# Minibinder replacements against a PilZ domain-containing protein

Target, a PilZ domain-containing protein from Thermodesulfobacteriota: MTEKRHYERVRFVEQAQVHCGDNIYSCMVTDISLKGCLLEFEQENLEQLCSDQSCEITLQLKGSDIVLRFEANTTHTHLHTVGFQFKSMPPESMTHLRRLLELNTGNPEEIDRELNYMMKQFMH

Starting binder, 86 residues: MKAKLWFFKSKKGLNVFLEFERENGKRVMHNLGVDVPSEDSEGSGLKKEHYEKIKAIFDYLKEEGEEVYEEALEKLEELMEEIKKQ

This is the structural model for those sequences.
């Protein structure tokens, strides 16, 4: 019927790209959850990302060919950080996102080692 | 035609997603809402009145399929915003 797991926002640092209209920005994910993420950019005042247009976020998991894709809208901007709320995603992205969130709860050092091992399992 | 509702618990409520398979075979999960109020009732975790309204639109989508996809998604999104209002 439905998945009843409790998913929290986790601190997670990985490289990402944001595509908004004709623009592509490189950034870092700093926090992620089922509802959205925080992205940190090199430049301040990314006003084009504060538009009503949806953006595509691409997150590549370190050490693998796995790419998470999200359609998202901006929620807030503060200095170098922009918050995004997920609108939609392919089911494959949801699968990987749920696994990422599960692996990143509890001990950060243990989670980092577990993530590296589990990324090979996501490759099939 | 595959359509499925997903309910994921959070500290503040529920995260609700609609999974739908388009005519071209692509599948997509739509975020219908975050932190939707829940009563943690049997089966859904939503308040009964909210679940019944969501289910009615979802069942309409399941029965009619792609022809009503955009209409049903819009109605679900509007409903979820109403539910989040107190």
């Amino acid at each position: 019927m439905t998945e009843k797991r409790h998913y929290e926002r986790v601190r997670f640092v990985e490289q990402a790209q944001v595509h908004c209209g004709d623009n592509i920005y490189s950034c870092m994910v700093t926090d992620i959850s089922l509802k959205g993420c925080l992205l940190e950019f090199e430049q301040e005042n990314l006003e084009q990302l504060c538009s009503d247009q949806s953006c595509e976020i691409t997150l590549q998991l370190k050490g693998s060919d796995i790419v998470l894709r999200f359609e998202a809208n901006t929620t807030h901007t503060h200095l170098h950080t922009v918050g995004f709320q997920f609108k939609s995603m392919p089911p494959e992205s949801m699968t990987h996102l749920r696994r990422l969130l599960e692996l990143n709860t509890g001990n950060p050092e243990e989670i980092d080692r577990e993530l590296n091992y589990m990324m090979k399992q996501f490759m099939h | 035609m595959k359509a499925k509702l997903w309910f994921f618990k959070s500290k503040k409520g529920l995260n609700v997603f609609l999974e739908f398979e388009r005519e071209n075979g692509k599948r997509v999960m739509h975020n219908l809402g975050v932190d939707v109020p829940s009563e943690d009732s049997e089966g859904s975790g939503l308040k009964k009145e909210h679940y019944e309204k969501i289910k009615a639109i979802f069942d309409y989508l399941k029965e009619e399929g792609e022809e009503v996809y955009e209409e049903a998604l819009e109605k679900l999104e509007e409903l979820m915003e109403e539910i989040k209002k107190q």

The target site spans the N-terminal segment T2–E8, loop residues L34 and K35, the Q85–M89 strand, and P90 leading into a helix bearing P91, M94 and R98. The binder meets it with three strands and nearby loops. All structures and binding effects here are computational predictions, not measurements.

Each candidate replaces binder residues in the reference, the best design so far.

## Candidate 1

F17→W changes a second-strand residue resting on target M94. The variant's predicted grip tightens, and it becomes the reference. W17 keeps that contact and adds target F86 and M89, so the larger ring probably fills this hydrophobic patch more completely.

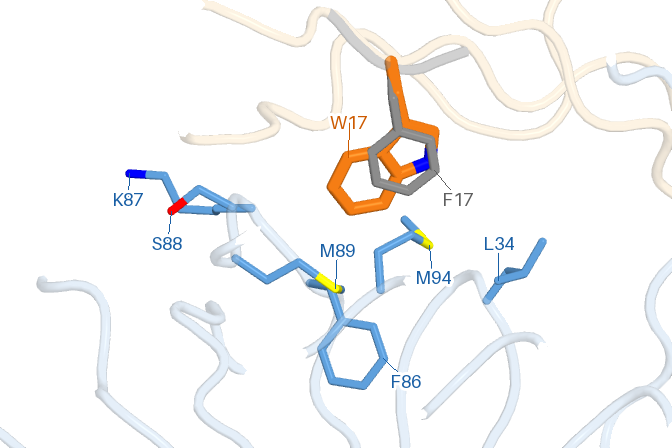
F17→W near target F86, M89 and M94, with the old side chain gray, the new one orange and target residues blue. The close-ups each come from a single predicted structure, whose polar contacts are dashed; only those that persist from model to model count as bonds in the text.

## Candidate 2

In L5→N/K11→A/E19→L/R27→L, first-strand L5 has no lasting contact, loop K11 meets target H6 and salt-bridges target E8, and strand residues E19 and R27 lie against target P91. The model expects binding to fall sharply and cannot place the binder reliably. Losing the salt bridge or altering the contacts around the proline could each contribute.

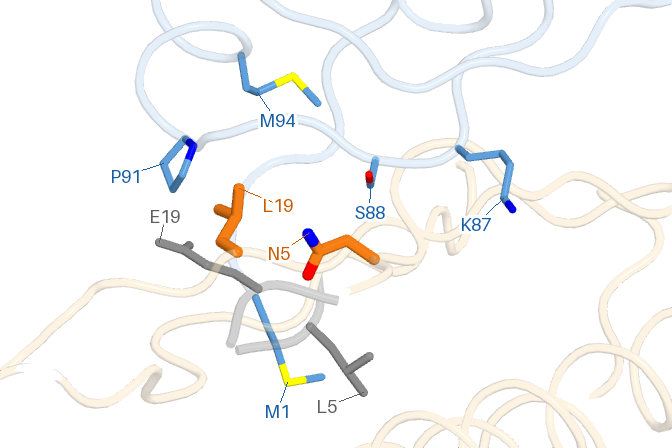
E19→L and L5→N overlaid on the earlier pose, near target M1, P91 and M94.

## Candidate 3

F8→P/E19→Q alters first-strand F8, which contacts target L34 and R98, and E19, beside target P91. The change seems to hurt predicted binding badly, leaving no dependable pose. Proline removes both the aromatic ring and a backbone NH, plausibly disrupting the strand, though its effect is not isolated.

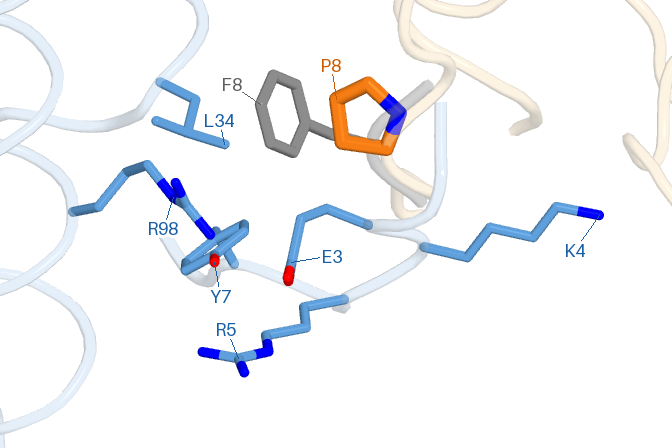
F8→P overlaid on the earlier pose, near target Y7, L34 and R98.

## Candidate 4

In L5→T/F7→E/S10→Y/W17→F, L5 has no stable contact, first-strand F7 grazes target M1, loop S10 grazes target H6, and W17 covers target F86, M89 and M94. The variant is predicted to bind far more weakly than the reference. Its placement is uncertain. Reversing candidate 1 probably explains part of the loss, and the other replacements may disturb the sheet.

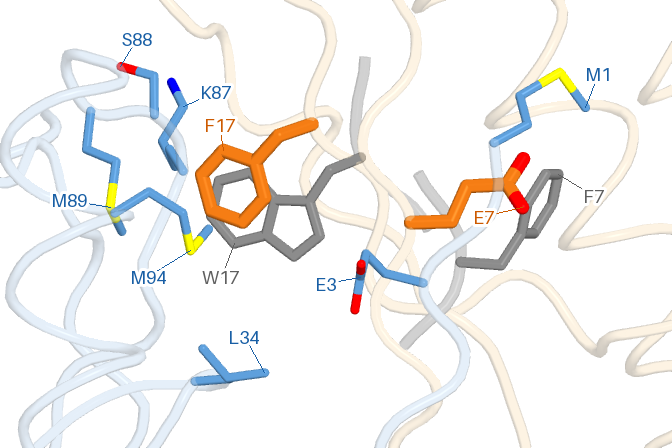
W17→F and F7→E overlaid on the earlier pose, near target M1, M89 and M94.

## Candidate 5

F8→L replaces the ring touching target L34 and R98. Modelled binding falls far short of the reference. L8 retains only target L34; binder H30 gains target S88, while binder V34 loses target K35. Hydrophobicity alone appears insufficient here, perhaps because leucine lacks the reach and flat face that suit an arginine neighbor.

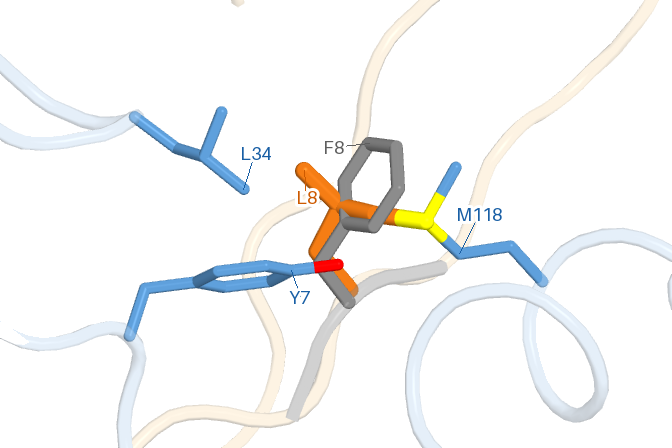
F8→L with the old binder overlaid on the new pose, near target Y7, L34 and M118.

## Candidate 6

F7→L/M29→L/N31→D/S44→D alters two third-strand residues and two peripheral ones. M29 pairs backbones with target M89 and contacts target P91 and M94; N31 pairs with target K87 and hydrogen-bonds to the target F86 backbone. F7 and loop S44 only brush target M1 and K4, respectively.

Against the reference, predicted affinity drops steeply. No convincing complex forms. Aspartate lacks asparagine's side-chain donor, and branched leucine may fit worse than flexible methionine, but neither is tested alone.

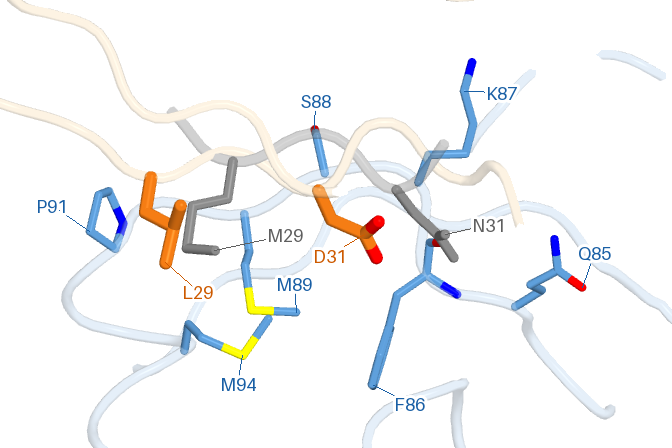
M29→L and N31→D overlaid on the earlier pose, near target F86, K87, M89 and M94.

## Candidate 7

L5→T/K11→Q changes L5, which has no regular partner, and K11, which engages target H6 and E8. The predicted grip loosens greatly. The binder repositions: T5 skims target M118–K120, Q11 skims target E110, and binder W17 and F58 gain target S88 and F122, respectively. Neutral glutamine cannot keep the salt bridge, which may have helped hold the original orientation.

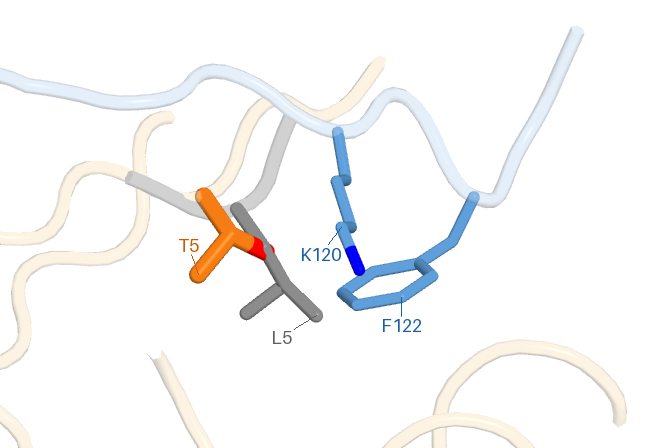
L5→T with the old binder overlaid on the new pose, near target K120 and F122.

## Candidate 8

N31→E/Y51→R replaces the asparagine bonded to target F86 and K87, plus a first-helix residue outside the interface. The model expects a large fall in binding and finds no trustworthy pose. Like aspartate, glutamate cannot donate a side-chain hydrogen bond to the target backbone; losing Y51 might also unsettle the binder's fold.

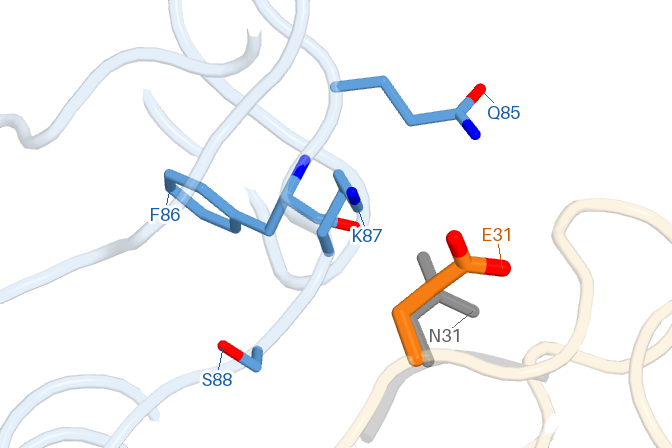
N31→E overlaid on the earlier pose, near target Q85–S88.

## Candidate 9

E19→V changes a second-strand contact with target P91. This seems to hurt predicted binding severely, and the docking becomes uncertain. Glutamate's length or charge probably matters, a reading consistent with the leucine and glutamine variants, although only valine is tested alone.

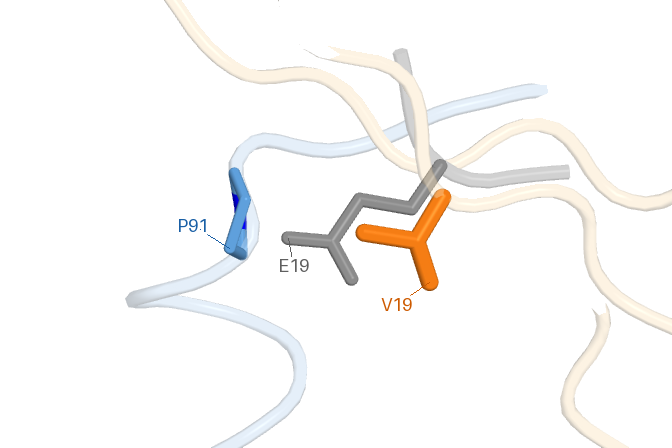
E19→V overlaid on the earlier pose, near target P91.

## Candidate 10

S10→T/D40→N alters two loop residues: S10 lightly touches target H6, and D40 has no persistent contact. The variant is predicted to bind more strongly and becomes the reference, retaining W17.

In an adjusted pose, T10 brushes target H6, Y7 and E8, while N40 still has no partner. Binder K9 regains the starting design's backbone hydrogen bond to target Y7, and binder W17 adds target S88. Threonine may favor an extended backbone that supports this pairing, but either replacement could be responsible.

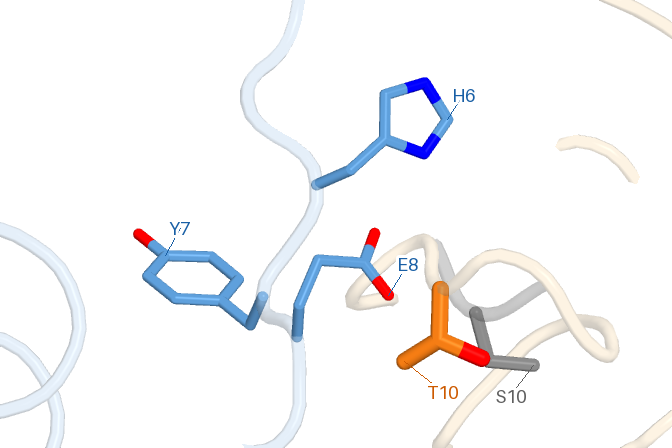
S10→T near target H6, Y7 and E8.

## Candidate 11

S44→F replaces a loop residue that now has no consistent contact. The variant's modelled binding underperforms the reference. F44 reaches target Y117, but the binder moves: F8 loses target Y7, and K9 loses both target H6 and its backbone bond to target Y7. The new aromatic contact apparently fails to repay those losses.

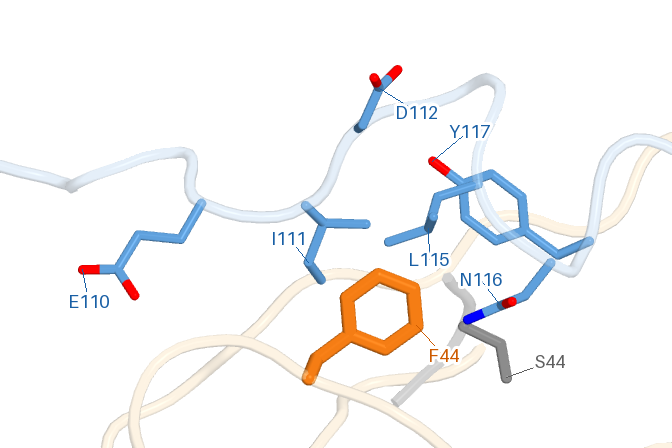
S44→F with the old binder overlaid on the new pose, near target L115, N116 and Y117.

## Candidate 12

In K11→Q/R27→L/N31→Y/E42→Y, K11 contacts target E8, R27 contacts target P91, N31 bonds to target F86 and K87, and loop E42 grazes target M1 and K4. Relative to the reference, computed affinity is much lower. The model settles on no clear arrangement. Three established polar residues disappear together, and tyrosine may crowd the strand pairing, so no single cause emerges.

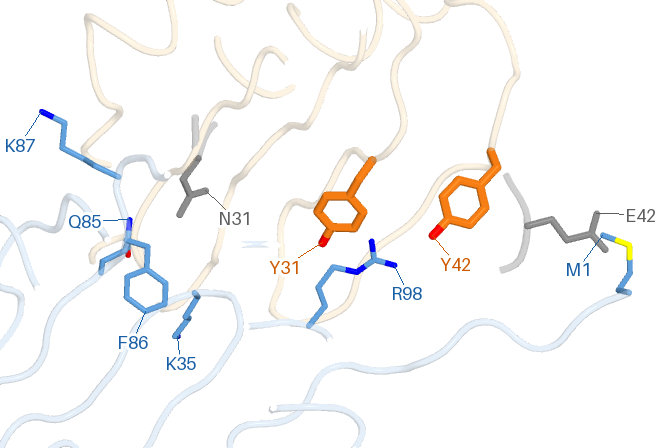
N31→Y and E42→Y overlaid on the earlier pose, near target M1, F86 and K87.

## Candidate 13

W6→Q/S44→F changes first-strand W6, marginally touching target R98, and S44, which has no partner. The predicted grip loosens markedly. Neither new residue holds a contact, the binder is displaced, and binder K9 loses its backbone bond to target Y7. Since S44→F alone costs less, W6 may matter too, perhaps by supporting the binder's own structure.

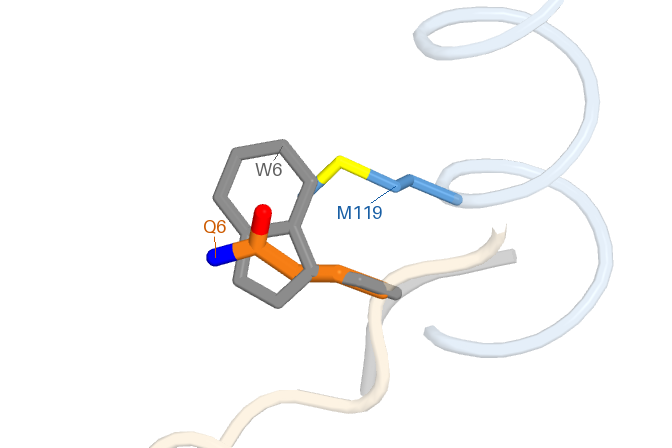
W6→Q with the old binder overlaid on the new pose, near target M119.

## Candidate 14

F8→Y/M29→F alters F8, now against target Y7, L34, M94 and R98, and M29, which meets target M89, P91 and M94. The model expects binding to fall substantially, with no reliable pose. Both replacements add bulk around target M94, so crowding is plausible, as is a cost for burying tyrosine's hydroxyl.

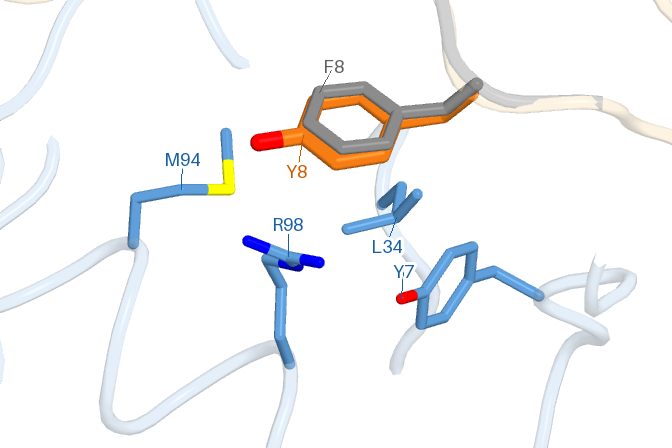
F8→Y overlaid on the earlier pose, near target Y7, L34, M94 and R98.

## Candidate 15

In K11→Y/W17→F/V28→F/H30→D, K11 meets target E8, and W17 covers target F86, S88, M89 and M94. On the third strand, V28 skims target S88, M89 and P91, and H30 skims target K87 and S88. The change seems very damaging to predicted binding, and the binder's position is unresolved. Shrinking W17 and removing K11's charge are likely contributors.

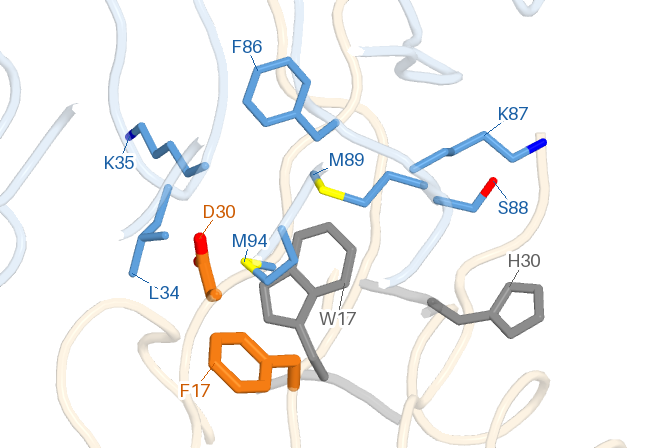
W17→F and H30→D overlaid on the earlier pose, near target F86–M89 and M94.

## Candidate 16

In K12→D/L14→V/S41→D/F58→Y, loop K12 sits near the similarly charged target K35. Second-strand L14, loop S41 and first-helix F58 have no lasting contacts. The variant is predicted to bind more strongly and becomes the reference.

D12 brushes target K35 and D41 brushes target K4; V14 and Y58 stay outside the interface. Binder N15 gains target K35 as binder V34 loses it, and binder W17 loses target S88. Relieving repulsion and placing acids near lysines could explain the gain, though no replacement is isolated.

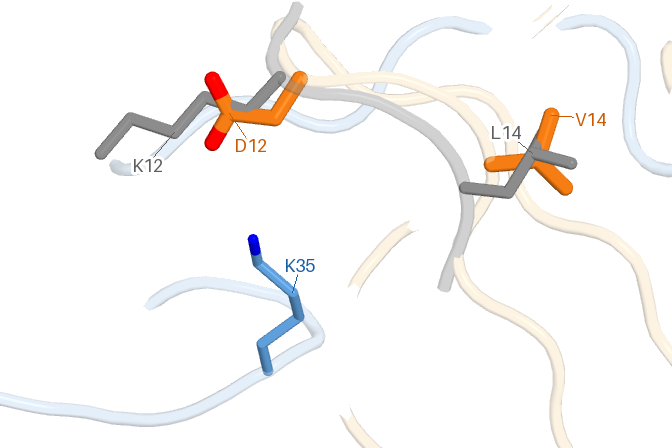
K12→D and L14→V, with target K35.

## The final design

The best design is candidate 16: MKAKLWFFKTKDGVNVWLEFERENGKRVMHNLGVDVPSENDEGSGLKKEHYEKIKAIYDYLKEEGEEVYEEALEKLEELMEEIKKQ

It carries S10→T/K12→D/L14→V/F17→W/D40→N/S41→D/F58→Y. Its predicted binding is far better than the starting binder's, and its interface is modelled with confidence.

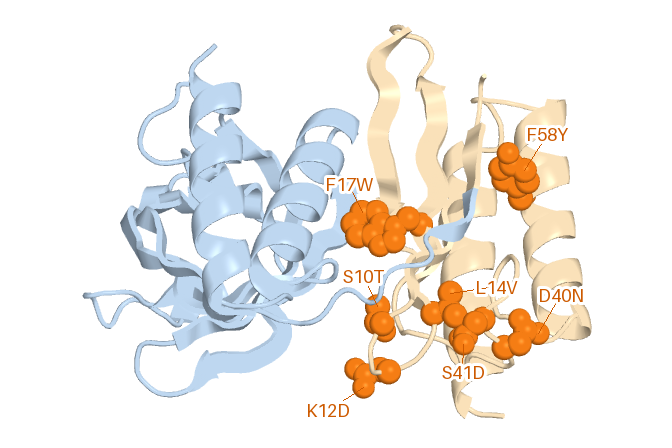
The final complex, with the target pale blue, the binder pale orange and side chains differing from the start as orange spheres.

## What this target wants

The predictions favor a hydrophobic center around target M94: phenylalanine at binder position 8, also reaching target L34 and R98, tryptophan at 17, and flexible methionine at 29. Single replacements support F8 and W17, as well as glutamate at 19, which joins binder R27 against target P91.

Backbone pairing flanks this center, joining binder K9 to target Y7, and binder M29 and N31 to target M89 and K87. Position 31 appears to suit a small amide able to bond to the target F86 backbone. Binder G43 and S44 also hydrogen-bond to target T2.

At the rim, the predictions favor complementary charges: binder K11 near target E8, D12 and salt-bridging D35 near target K35, and D41 near target K4. The evidence for these, and for M29 and N31, comes from contacts and combined replacements.

The predictions disfavor smaller side chains at binder positions 8 and 17, valine at 19, and a bulky aromatic at 44 that gains a peripheral contact at the expense of backbone pairing.